A glutamate projects from a helix in the middle of this binding site, with an arginine nearby and a patch rich in leucines on its other side. The target is a methylated-DNA-[protein]-cysteine S-methyltransferase DNA binding domain-containing protein, possibly just one domain of it, and the binder is an antibody Fv.

Target sequence: MRADAAWLRRAVAAVVALVPPGRVVSYGDVAELLGVGPRQVGAIMAAGPEPGAAQLPWWRVTNAAGTLPVHLLDEAVAHWRAEGTTLRRDNRGVAIRTRRADLPALADAAEAMLGPLPGGTGLHRTDGSNT

Starting Fv: VH: EVQLVQSGPELKKPGASVKVSCKASGYTFSSGGINWVRQAPGQGLEWMGWIHTTFSQTTYADDFKGRFVFSLDTSVSTAYLQISSLKAEDTAVYYCERGMFFGNWGQGTLVTVSS VL: DIQVTQSPSSLSASVGDRVTITCITSTDVESYLNWYQQKPGKVPKLLISGASTLQPGVPSRFSGSGSGTDFTLTISSLQPEDVATYYCLQYIDLPFTFGQGTKVEIK

Predicted starting complex, target first:
């Protein structure tokens, strides 16, 4: 995969913004949808939105266990409760198995919003150039 | 039931080309990527790269840049691996696999390159 | 690229033995590590995702542990049908990389 850093930050932001209230995705889900590694998604989420951009519903993106770093949990729980998201029994995460967003629908919405990746045609380039 | 069905075995001479197909069914093809994995006879698994269906983006591992080309035909939910300028060392089983989390593997395609 | 080193390369154990296979990664991969089983003549099968999540239909004698750089697959009581080669895969960063495999046999 090859895209400039600004486009990728916009792409992550767009995908996250499309996650409905009461639903969540993991960092790995976003990574697979966008064709990047989970570390890149985590780094972009941690950096936050560009100056002047709208805040993202960051609490709708969790690790695979449905939780977030401990310093974010109090605020995340408030958001999850406000959105009716089912919490885990320990109240330290969401029940991600039952609350995961519809990934095919999210992929379709993201493609409609973003269009092809910069330098792509909506299909894989077949020339073998690796990026 | 999710299935990845690959094309049959190929016997080729050095210098030829081969195109392996991987037809997906039982899930929405547009929702993720297809990995390609090589296993030479008696050897371990080797990640060759990934092609992503939604944005049609591709990543190749270093050893597979050049002669190996991934492509998609979304109208038939099929991924392809094309290998050009075949060498004897390309003899291997080639697997397709759905995404990094899903664990659905094709049955493998043996490509044999022999003089 | 992240190097993934499995140990041992092979082992032989008796039915009922506890078997431990390790993977060491060259950089921190958090919990983005899968374990696969490949029985002789068969396609690989995902056993454990995310270092420790047992896949549906996988016997409970299999477990995974670890995070960061050190990971372990454990078979608590080896069975005859567990004869296979086991692989780990890191998927935190592209390119993804497999360990070289651990062949498990029955004495």
């Amino acid at each position: 995969m090859r895209a400039d850093a600004a486009w990728l930050r916009r792409a992550v932001a767009a995908v996250v913004a499309l996650v409905p209230p009461g639903r969540v995705v993991s960092y790995g889900d976003v990574a697979e949808l966008l064709g990047v590694g989970p570390r890149q998604v985590g780094a972009i989420m941690a950096a936050g939105p560009e100056p002047g951009a709208a805040q993202l519903p960051w609490w709708r993106v969790t690790n695979a266990a449905g939780t977030l770093p401990v310093h974010l949990l109090d605020e995340a729980v408030a958001h999850w409760r406000a959105e009716g998201t089912t919490l885990r029994r320990d109240n330290r995460g969401v029940a991600i198995r039952t609350r995961r967003a519809d990934l095919p629908a999210l992929a379709d919405a993201a493609e409609a919003m973003l269009g092809p990746l910069p330098g792509g045609t909506g299909l894989h380039r077949t020339d073998g150039s690796n990026t | 039931e999710v299935q990845l069905v690959q094309s049959g075995p190929e016997l080729k001479k050095p210098g030829a080309s081969v195109k392996v197909s991987c037809k997906a069914s039982g899930y929405t093809f547009s929702s993720g990527g297809i990995n390609w994995v090589r296993q030479a006879p008696g050897q371990g698994l080797e990640w060759m790269g990934w092609i992503h269906t939604t944005f049609s983006q591709t990543t190749y591992a270093d050893d597979f840049k050049g002669r190996f080309v991934f492509s998609l035909d979304t109208s038939v939910s099929t991924a392809y691996l094309q290998i050009s300028s075949l060498k004897a060392e390309d003899t291997a089983v080639y697997y397709c696999e759905r995404g990094m989390f899903f664990g659905n593997w094709g049955q493998g395609t043996l490509v044999t390159v022999s003089s | 690229d992240i190097q993934v080193t499995q140990s041992p390369s092979s082992l032989s154990a008796s039915v009922g033995d506890r078997v431990t296979i390790t993977c060491i990664t060259s950089t921190d991969v958090e919990s983005y590590l899968n374990w696969y089983q490949q029985k002789p003549g068969k396609v690989p099968k995902l056993l454990i995702s995310g270092a420790s999540t047992l896949q549906p239909g996988v016997p409970s004698r299999f477990s995974g542990s670890g995070s960061g750089t050190d990971f372990t697959l454990t078979i608590s009581s080896l069975q005859p049908e567990d004869v296979a080669t086991y692989y780990c895969l890191q998927y935190i960063d592209l390119p993804f990389t497999f360990g070289q495999g651990t062949k498990v046999e029955i004495k």

All structures and binding effects described here come from computation, not measurement. Residues are numbered sequentially along each chain, without an antibody numbering scheme. Each variant is made from, and compared with, the working design, meaning the best one so far.

## Variant 1: light-chain L94Y

Light-chain L94, in CDR-L3, rests against V36 in a target loop. Our model estimates that L94Y greatly diminishes binding. The variant has no reliable pose, so its contacts are unknown, but a long, rigid tyrosine may fit poorly where the leucine lies. L94 stays.

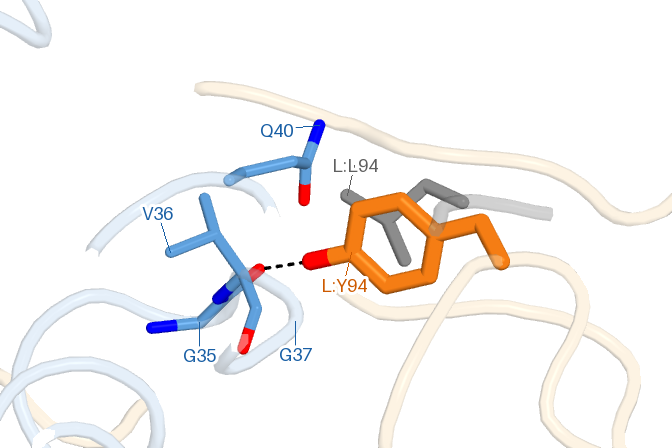
Light-chain L94Y near target G35, V36 and G37, with the old side chain gray, the new one orange and target residues blue. The close-ups each come from a single predicted structure, whose polar contacts are dashed; the description keeps to bonds found in a majority of the models.

## Variant 2: heavy-chain S31T, light-chain D93K

Heavy-chain S31 in CDR-H1 touches target P104, while light-chain D93 in CDR-L3 lies against target R39 and forms a salt bridge with it. For S31T/D93K, predicted binding worsens sharply, and no dependable pose emerges. Placing a positive lysine beside the arginine is a plausible cause, though the threonine may contribute. Neither mutation is kept.

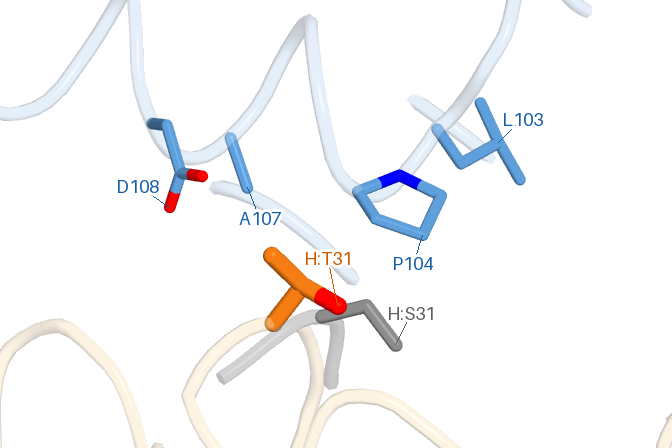
Heavy-chain S31T, laid onto the earlier pose, near target P104, A107 and D108.

## Variant 3: heavy-chain S30F/T59V

Heavy-chain S30 in CDR-H1 only grazes target D108, and T59 in CDR-H2 has no lasting target contact. If S30F/T59V is made, binding is predicted to be much poorer. The model cannot place this variant with confidence, and the sparse original contacts do not explain why. Both mutations remove a hydroxyl, and both are discarded.

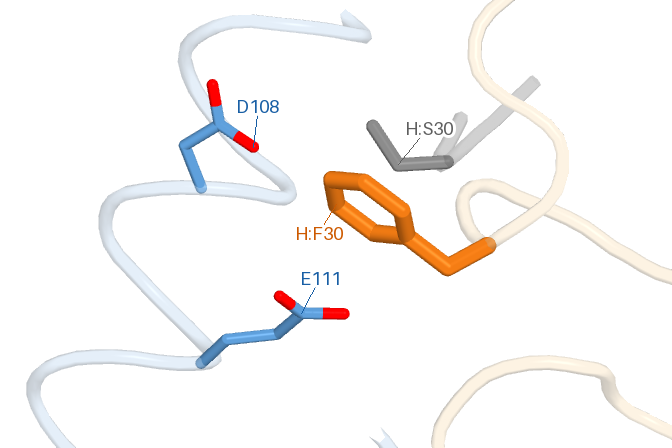
Heavy-chain S30F near target D108 and E111.

## Variant 4: heavy-chain S56G

Heavy-chain S56, in CDR-H2, touches target L123 and hydrogen-bonds to its backbone. By the model's reckoning, S56G probably impairs binding severely. No trustworthy pose is found. Glycine removes the side chain and frees the backbone, which may loosen this part of CDR-H2. The serine is retained.

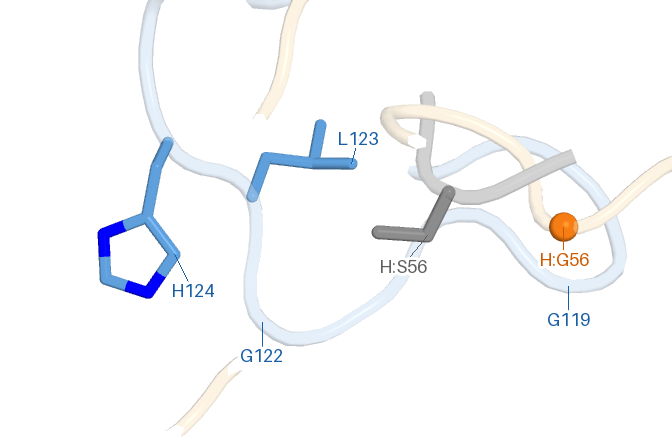
Heavy-chain S56G near target G122, L123 and H124.

## Variant 5: heavy-chain F55D

Heavy-chain F55, also in CDR-H2, nestles among target W7, L34, A110, E111 and L114. Given F55D, the model expects greatly diminished binding and offers no reliable pose. Aspartate would give up the ring's hydrophobic surface and put a negative charge in a largely nonpolar pocket beside target E111. Both changes are likely to be costly, and F55 stays.

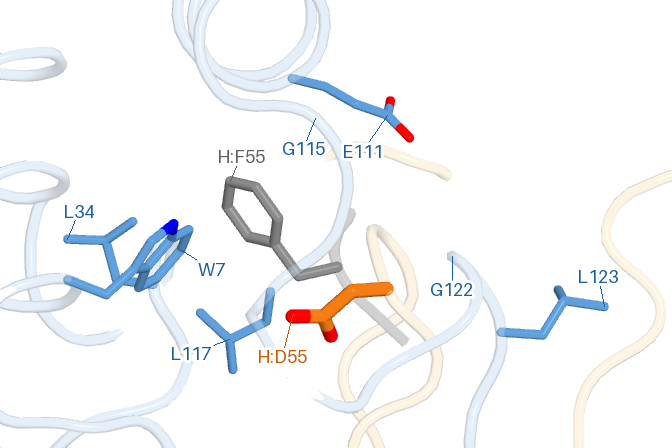
Heavy-chain F55D, laid onto the earlier pose, near target W7, L34, E111 and L117.

## Variant 6: heavy-chain F102I

Heavy-chain F102, in CDR-H3, leans on target E32, the central glutamate. With F102I, the predicted interaction is reinforced. The isoleucine itself makes no steady target contact. Instead, the backbone of heavy-chain G33 gains a hydrogen bond to target E32, while heavy-chain H52 loses its packing against target L33. Removing the ring may let the glutamate settle against a polar partner. This variant becomes the working design.

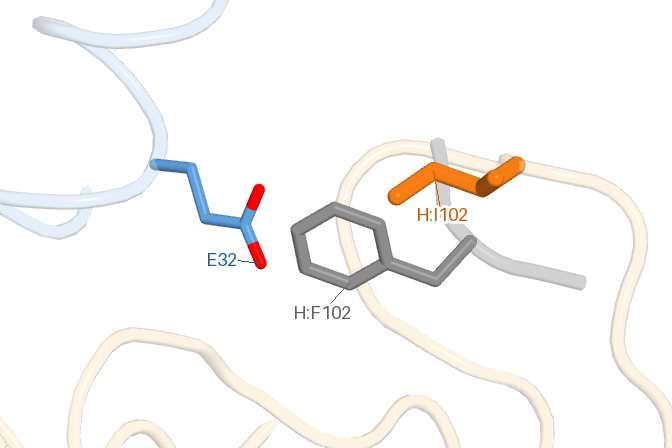
Heavy-chain F102I beside target E32.

## Variant 7: heavy-chain G33K, light-chain L94I

Heavy-chain G33 in CDR-H1 supplies the new backbone hydrogen bond to target E32, and light-chain L94 covers target V36. The model estimates that G33K/L94I weakens binding drastically, leaving no credible pose. Lysine might seem a natural partner for glutamate, but there may be no room for it here. Isoleucine, which branches closer to the backbone than leucine, could also be responsible. Both are dropped.

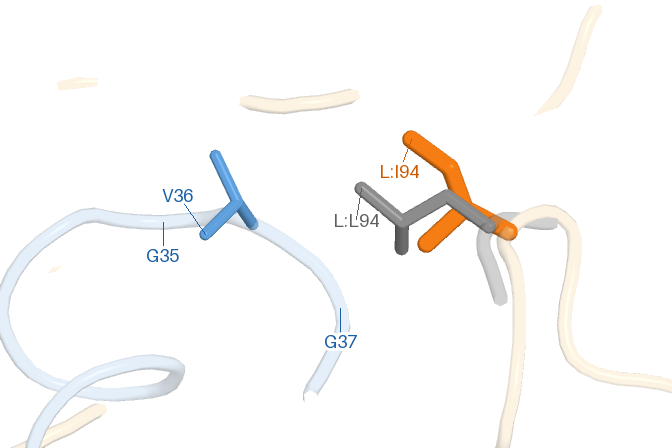
Light-chain L94I, laid onto the earlier pose, near target G35, V36 and G37.

## Variant 8: heavy-chain S30N/G32N

In the working design's CDR-H1, heavy-chain S30 has no steady target contact and G32 just brushes target E32. For S30N/G32N, predicted binding improves greatly. Heavy-chain N30 hydrogen-bonds to target D108, and heavy-chain N32 to target E32. An asparagine amide can donate a hydrogen bond to a carboxylate without adding charge, which probably suits these acidic helices.

Elsewhere, heavy-chain F55 gains a backbone hydrogen bond to target E111, heavy-chain M100 reaches target P38, and heavy-chain H52 leaves target G35. The credit cannot be divided between the mutations, and both join F102I in the working design.

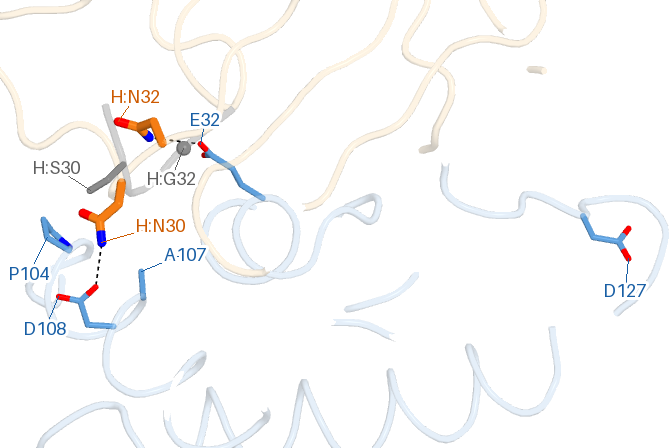
Heavy-chain S30N/G32N near target E32, P104, A107 and D108.

## Variant 9: light-chain L94S

Light-chain L94 still sits against target V36. If L94S is made, binding is expected to be far poorer. Serine keeps no steady target contact, and heavy-chain Q57 loses a hydrogen bond to the backbone of target G35. Taken with the tyrosine variant, this suggests a position that needs a nonpolar side chain of about leucine's size and shape. L94 remains.

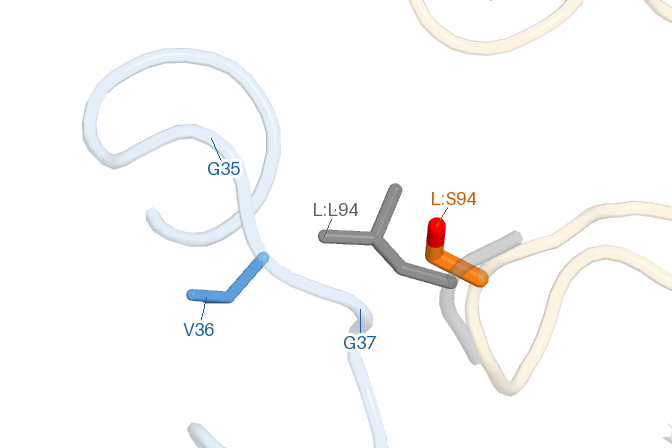
Light-chain L94S near target G35, V36 and G37.

## Variant 10: heavy-chain S56N, light-chain I92D

Heavy-chain S56 now only skims target E111, G120 and T121. Light-chain I92, in CDR-L3, lies along target R39, and their backbones share a hydrogen bond. S56N/I92D is predicted to impair binding severely.

The asparagine merely grazes target R125 and T126. The aspartate still touches target R39, but forms no salt bridge and loses the backbone bond. Light-chain D93 also stops packing against that arginine, and heavy-chain M100 slips off target G28 and P38. An extra acid may disturb the arrangement around R39, although S56N could share the blame. Neither is adopted.

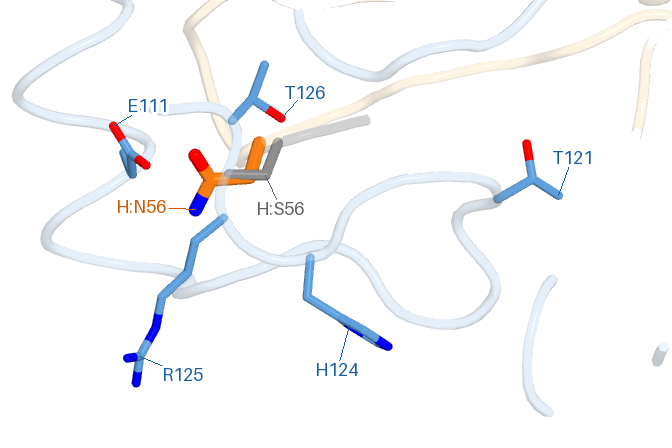
Heavy-chain S56N near target E111, T121, R125 and T126.

## Variant 11: heavy-chain N30D, light-chain Y32F

Heavy-chain N30 hydrogen-bonds to target D108, and light-chain Y32 in CDR-L1 rests on target P38. Given N30D/Y32F, the model expects much weaker binding. The phenylalanine keeps the proline contact, but the aspartate brings a like charge close to target D108. The pose shifts, and heavy-chain G33 and W50 lose their hold on target E32. Repulsion is a likely contributor, though the missing tyrosine hydroxyl may matter too. The working design is unchanged.

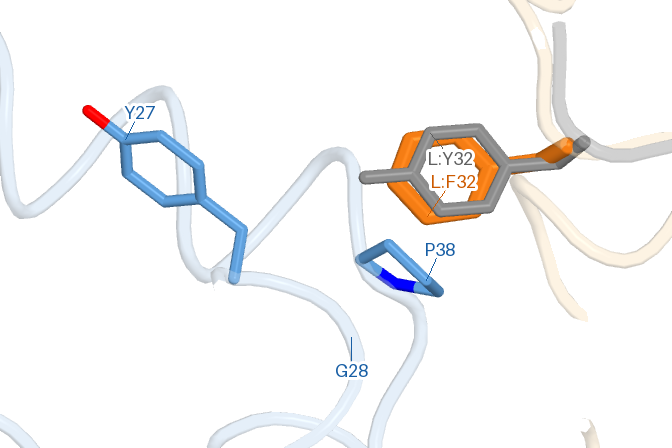
Light-chain Y32F near target Y27, G28 and P38.

## Variant 12: heavy-chain T58I, light-chain I92R

Heavy-chain T58 in CDR-H2 touches target G122, while light-chain I92 has its packing and backbone bond with target R39. With T58I/I92R, the modelled interaction is badly undermined.

The isoleucine packs against target L123 instead. The new arginine keeps both contacts with target R39 but sets positive charge against positive charge. Hydrogen bonds also disappear between light-chain D28 and target R39, heavy-chain F55 and target E111, and heavy-chain Q57 and target G35. Either mutation may contribute, and both are set aside.

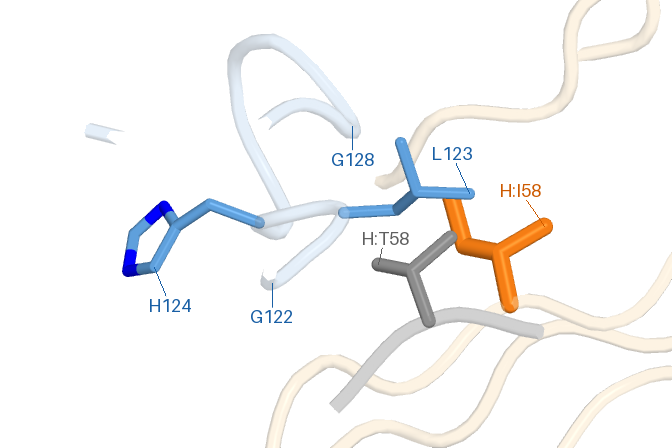
Heavy-chain T58I near target G122, L123 and H124.

## Variant 13: heavy-chain F55V, light-chain Y32F

Heavy-chain F55 now contacts target L33, L34, A110, E111, L114, P116 and L117, with its backbone bonded to E111. Light-chain Y32 lies on target P38. Our model estimates that F55V/Y32F diminishes binding substantially.

The light-chain phenylalanine preserves its contact, but the valine reaches only target L33, E111 and L117 and loses the backbone bond. The pose shifts, breaking the bond from heavy-chain N32 to target E32. An underfilled pocket is a plausible part of the explanation. The pair is not kept.

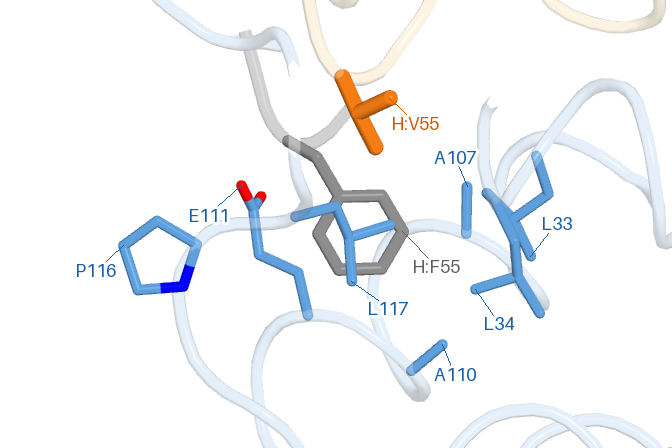
Heavy-chain F55V near target L33, L34, A110, E111 and L117.

## Variant 14: heavy-chain T58I

Here heavy-chain T58, which touches target G122, changes alone. For T58I, predicted binding worsens. The isoleucine only brushes target T121, and heavy-chain F55 and Q57 again lose their hydrogen bonds to target E111 and G35. The larger, nonpolar side chain seems to unsettle its CDR-H2 neighbours, so T58 stays. The penalty is smaller than in variant 12, suggesting that light-chain I92R adds a cost there.

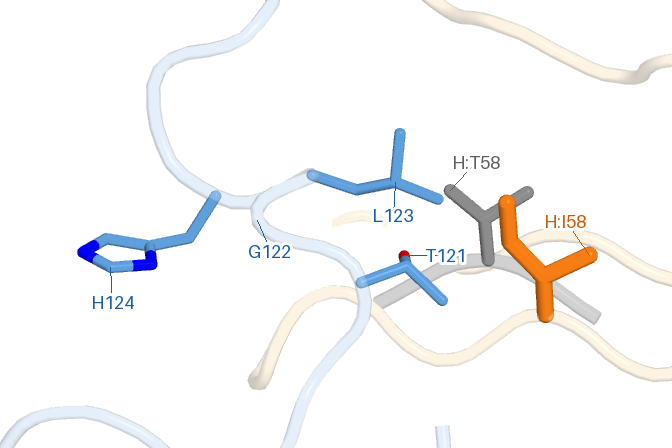
Heavy-chain T58I near target T121, G122 and L123.

## Variant 15: heavy-chain Q57I

Heavy-chain Q57, in CDR-H2, hydrogen-bonds to the backbone of target L33 and G35 and touches target L117. If Q57I is made, binding is predicted to be comparable. Isoleucine gives up the hydrogen bonds but packs against target L34, G35 and L117, while heavy-chain N30 gains contact with target P104. The added packing apparently offsets the lost polar contacts. With no clear advantage, the working design keeps Q57.

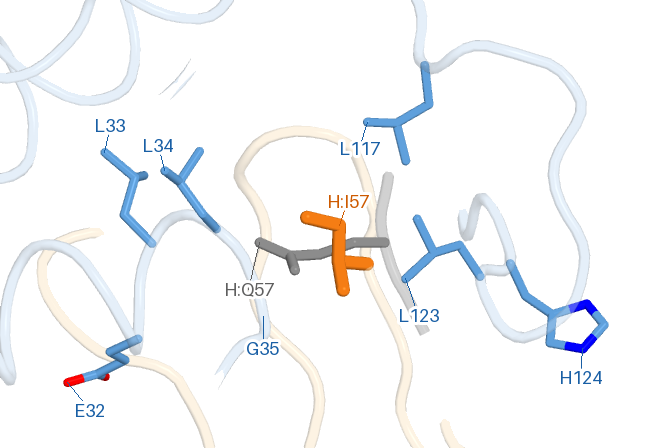
Heavy-chain Q57I near target L33, L34, G35 and L117.

## Variant 16: heavy-chain F55V

This variant changes only heavy-chain F55, whose ring spans the pocket lined by target L33, L34, L114 and L117. In the model, F55V probably impairs binding. Valine retains contact with target L117 alone, the pose shifts, and heavy-chain N32 loses its bond to target E32. Hydrophobicity without the ring's bulk appears insufficient, so F55 is retained. The loss is milder than in variant 13, which hints that light-chain Y32F is harmful there despite keeping its contact.

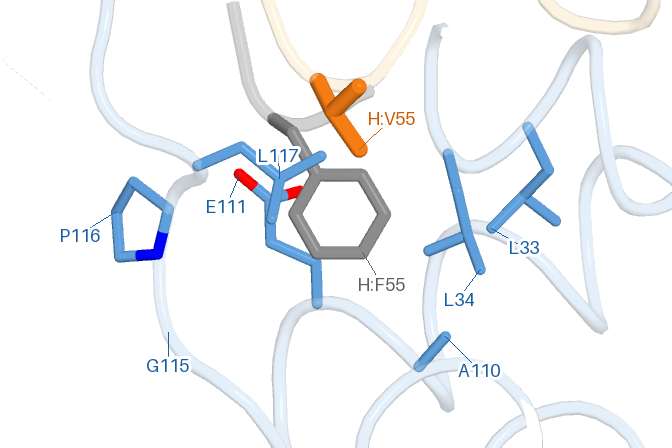
Heavy-chain F55V near target L33, L34, P116 and L117.

## Variant 17: heavy-chain T58P, light-chain D93K

Heavy-chain T58 contacts target G122, and light-chain D93 forms the salt bridge with target R39. Given T58P/D93K, the model expects far weaker binding and finds no convincing pose. Proline may distort CDR-H2, and lysine would turn attraction to the arginine into repulsion. Their effects cannot be separated, and neither is carried forward.

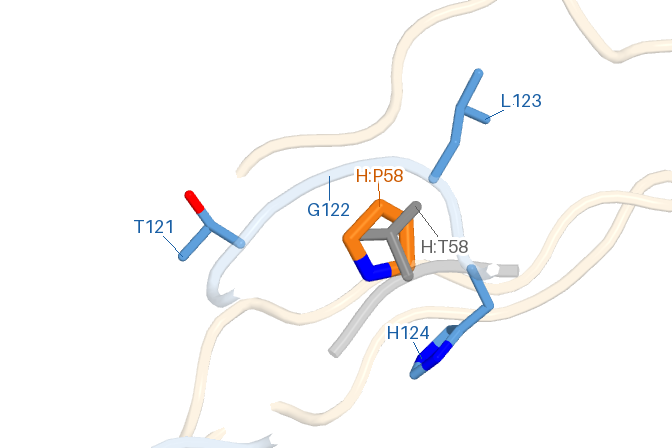
Heavy-chain T58P, laid onto the earlier pose, near target T121, G122 and L123.

## The resulting design

The best design is variant 8, carrying heavy-chain S30N/G32N/F102I. It is predicted to bind far better than the starting Fv, and its interface is modelled with confidence.

Final Fv: VH: EVQLVQSGPELKKPGASVKVSCKASGYTFNSNGINWVRQAPGQGLEWMGWIHTTFSQTTYADDFKGRFVFSLDTSVSTAYLQISSLKAEDTAVYYCERGMFIGNWGQGTLVTVSS VL: DIQVTQSPSSLSASVGDRVTITCITSTDVESYLNWYQQKPGKVPKLLISGASTLQPGVPSRFSGSGSGTDFTLTISSLQPEDVATYYCLQYIDLPFTFGQGTKVEIK

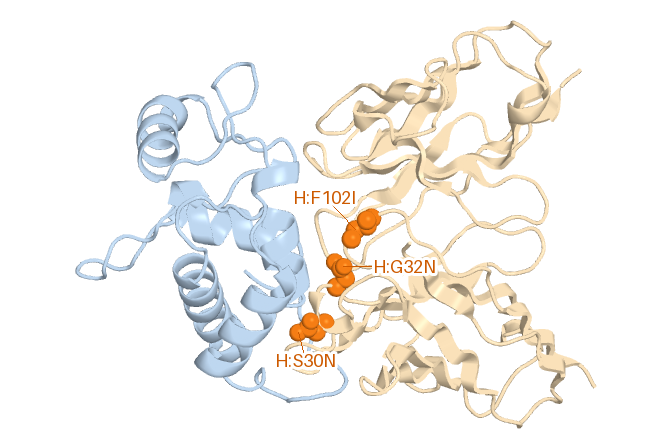
The whole final complex, with the target pale blue, the binder pale orange and side chains that differ from the start as orange spheres.

Against target E32 and D108, the predictions favor neutral hydrogen-bond donors: asparagines at heavy-chain 30 and 32, supported by the backbone of G33. Isoleucine is preferred to phenylalanine at heavy-chain 102. The target's leucine-rich pocket calls for a large hydrophobic side chain at heavy-chain 55, where phenylalanine outperforms valine and aspartate. Nearby, the predictions favor the small polar residues S56 and T58, while position 57 accepts glutamine or isoleucine.

On the light chain, they favor L94 against target V36, Y32 against target P38, and nonpolar I92 with acidic D93 against target R39. Extra negative charge near target D108 and positive charge near target R39 look best avoided, as do an acid at light-chain 92 and a long side chain at heavy-chain 33, although these warnings rest on variants with paired mutations.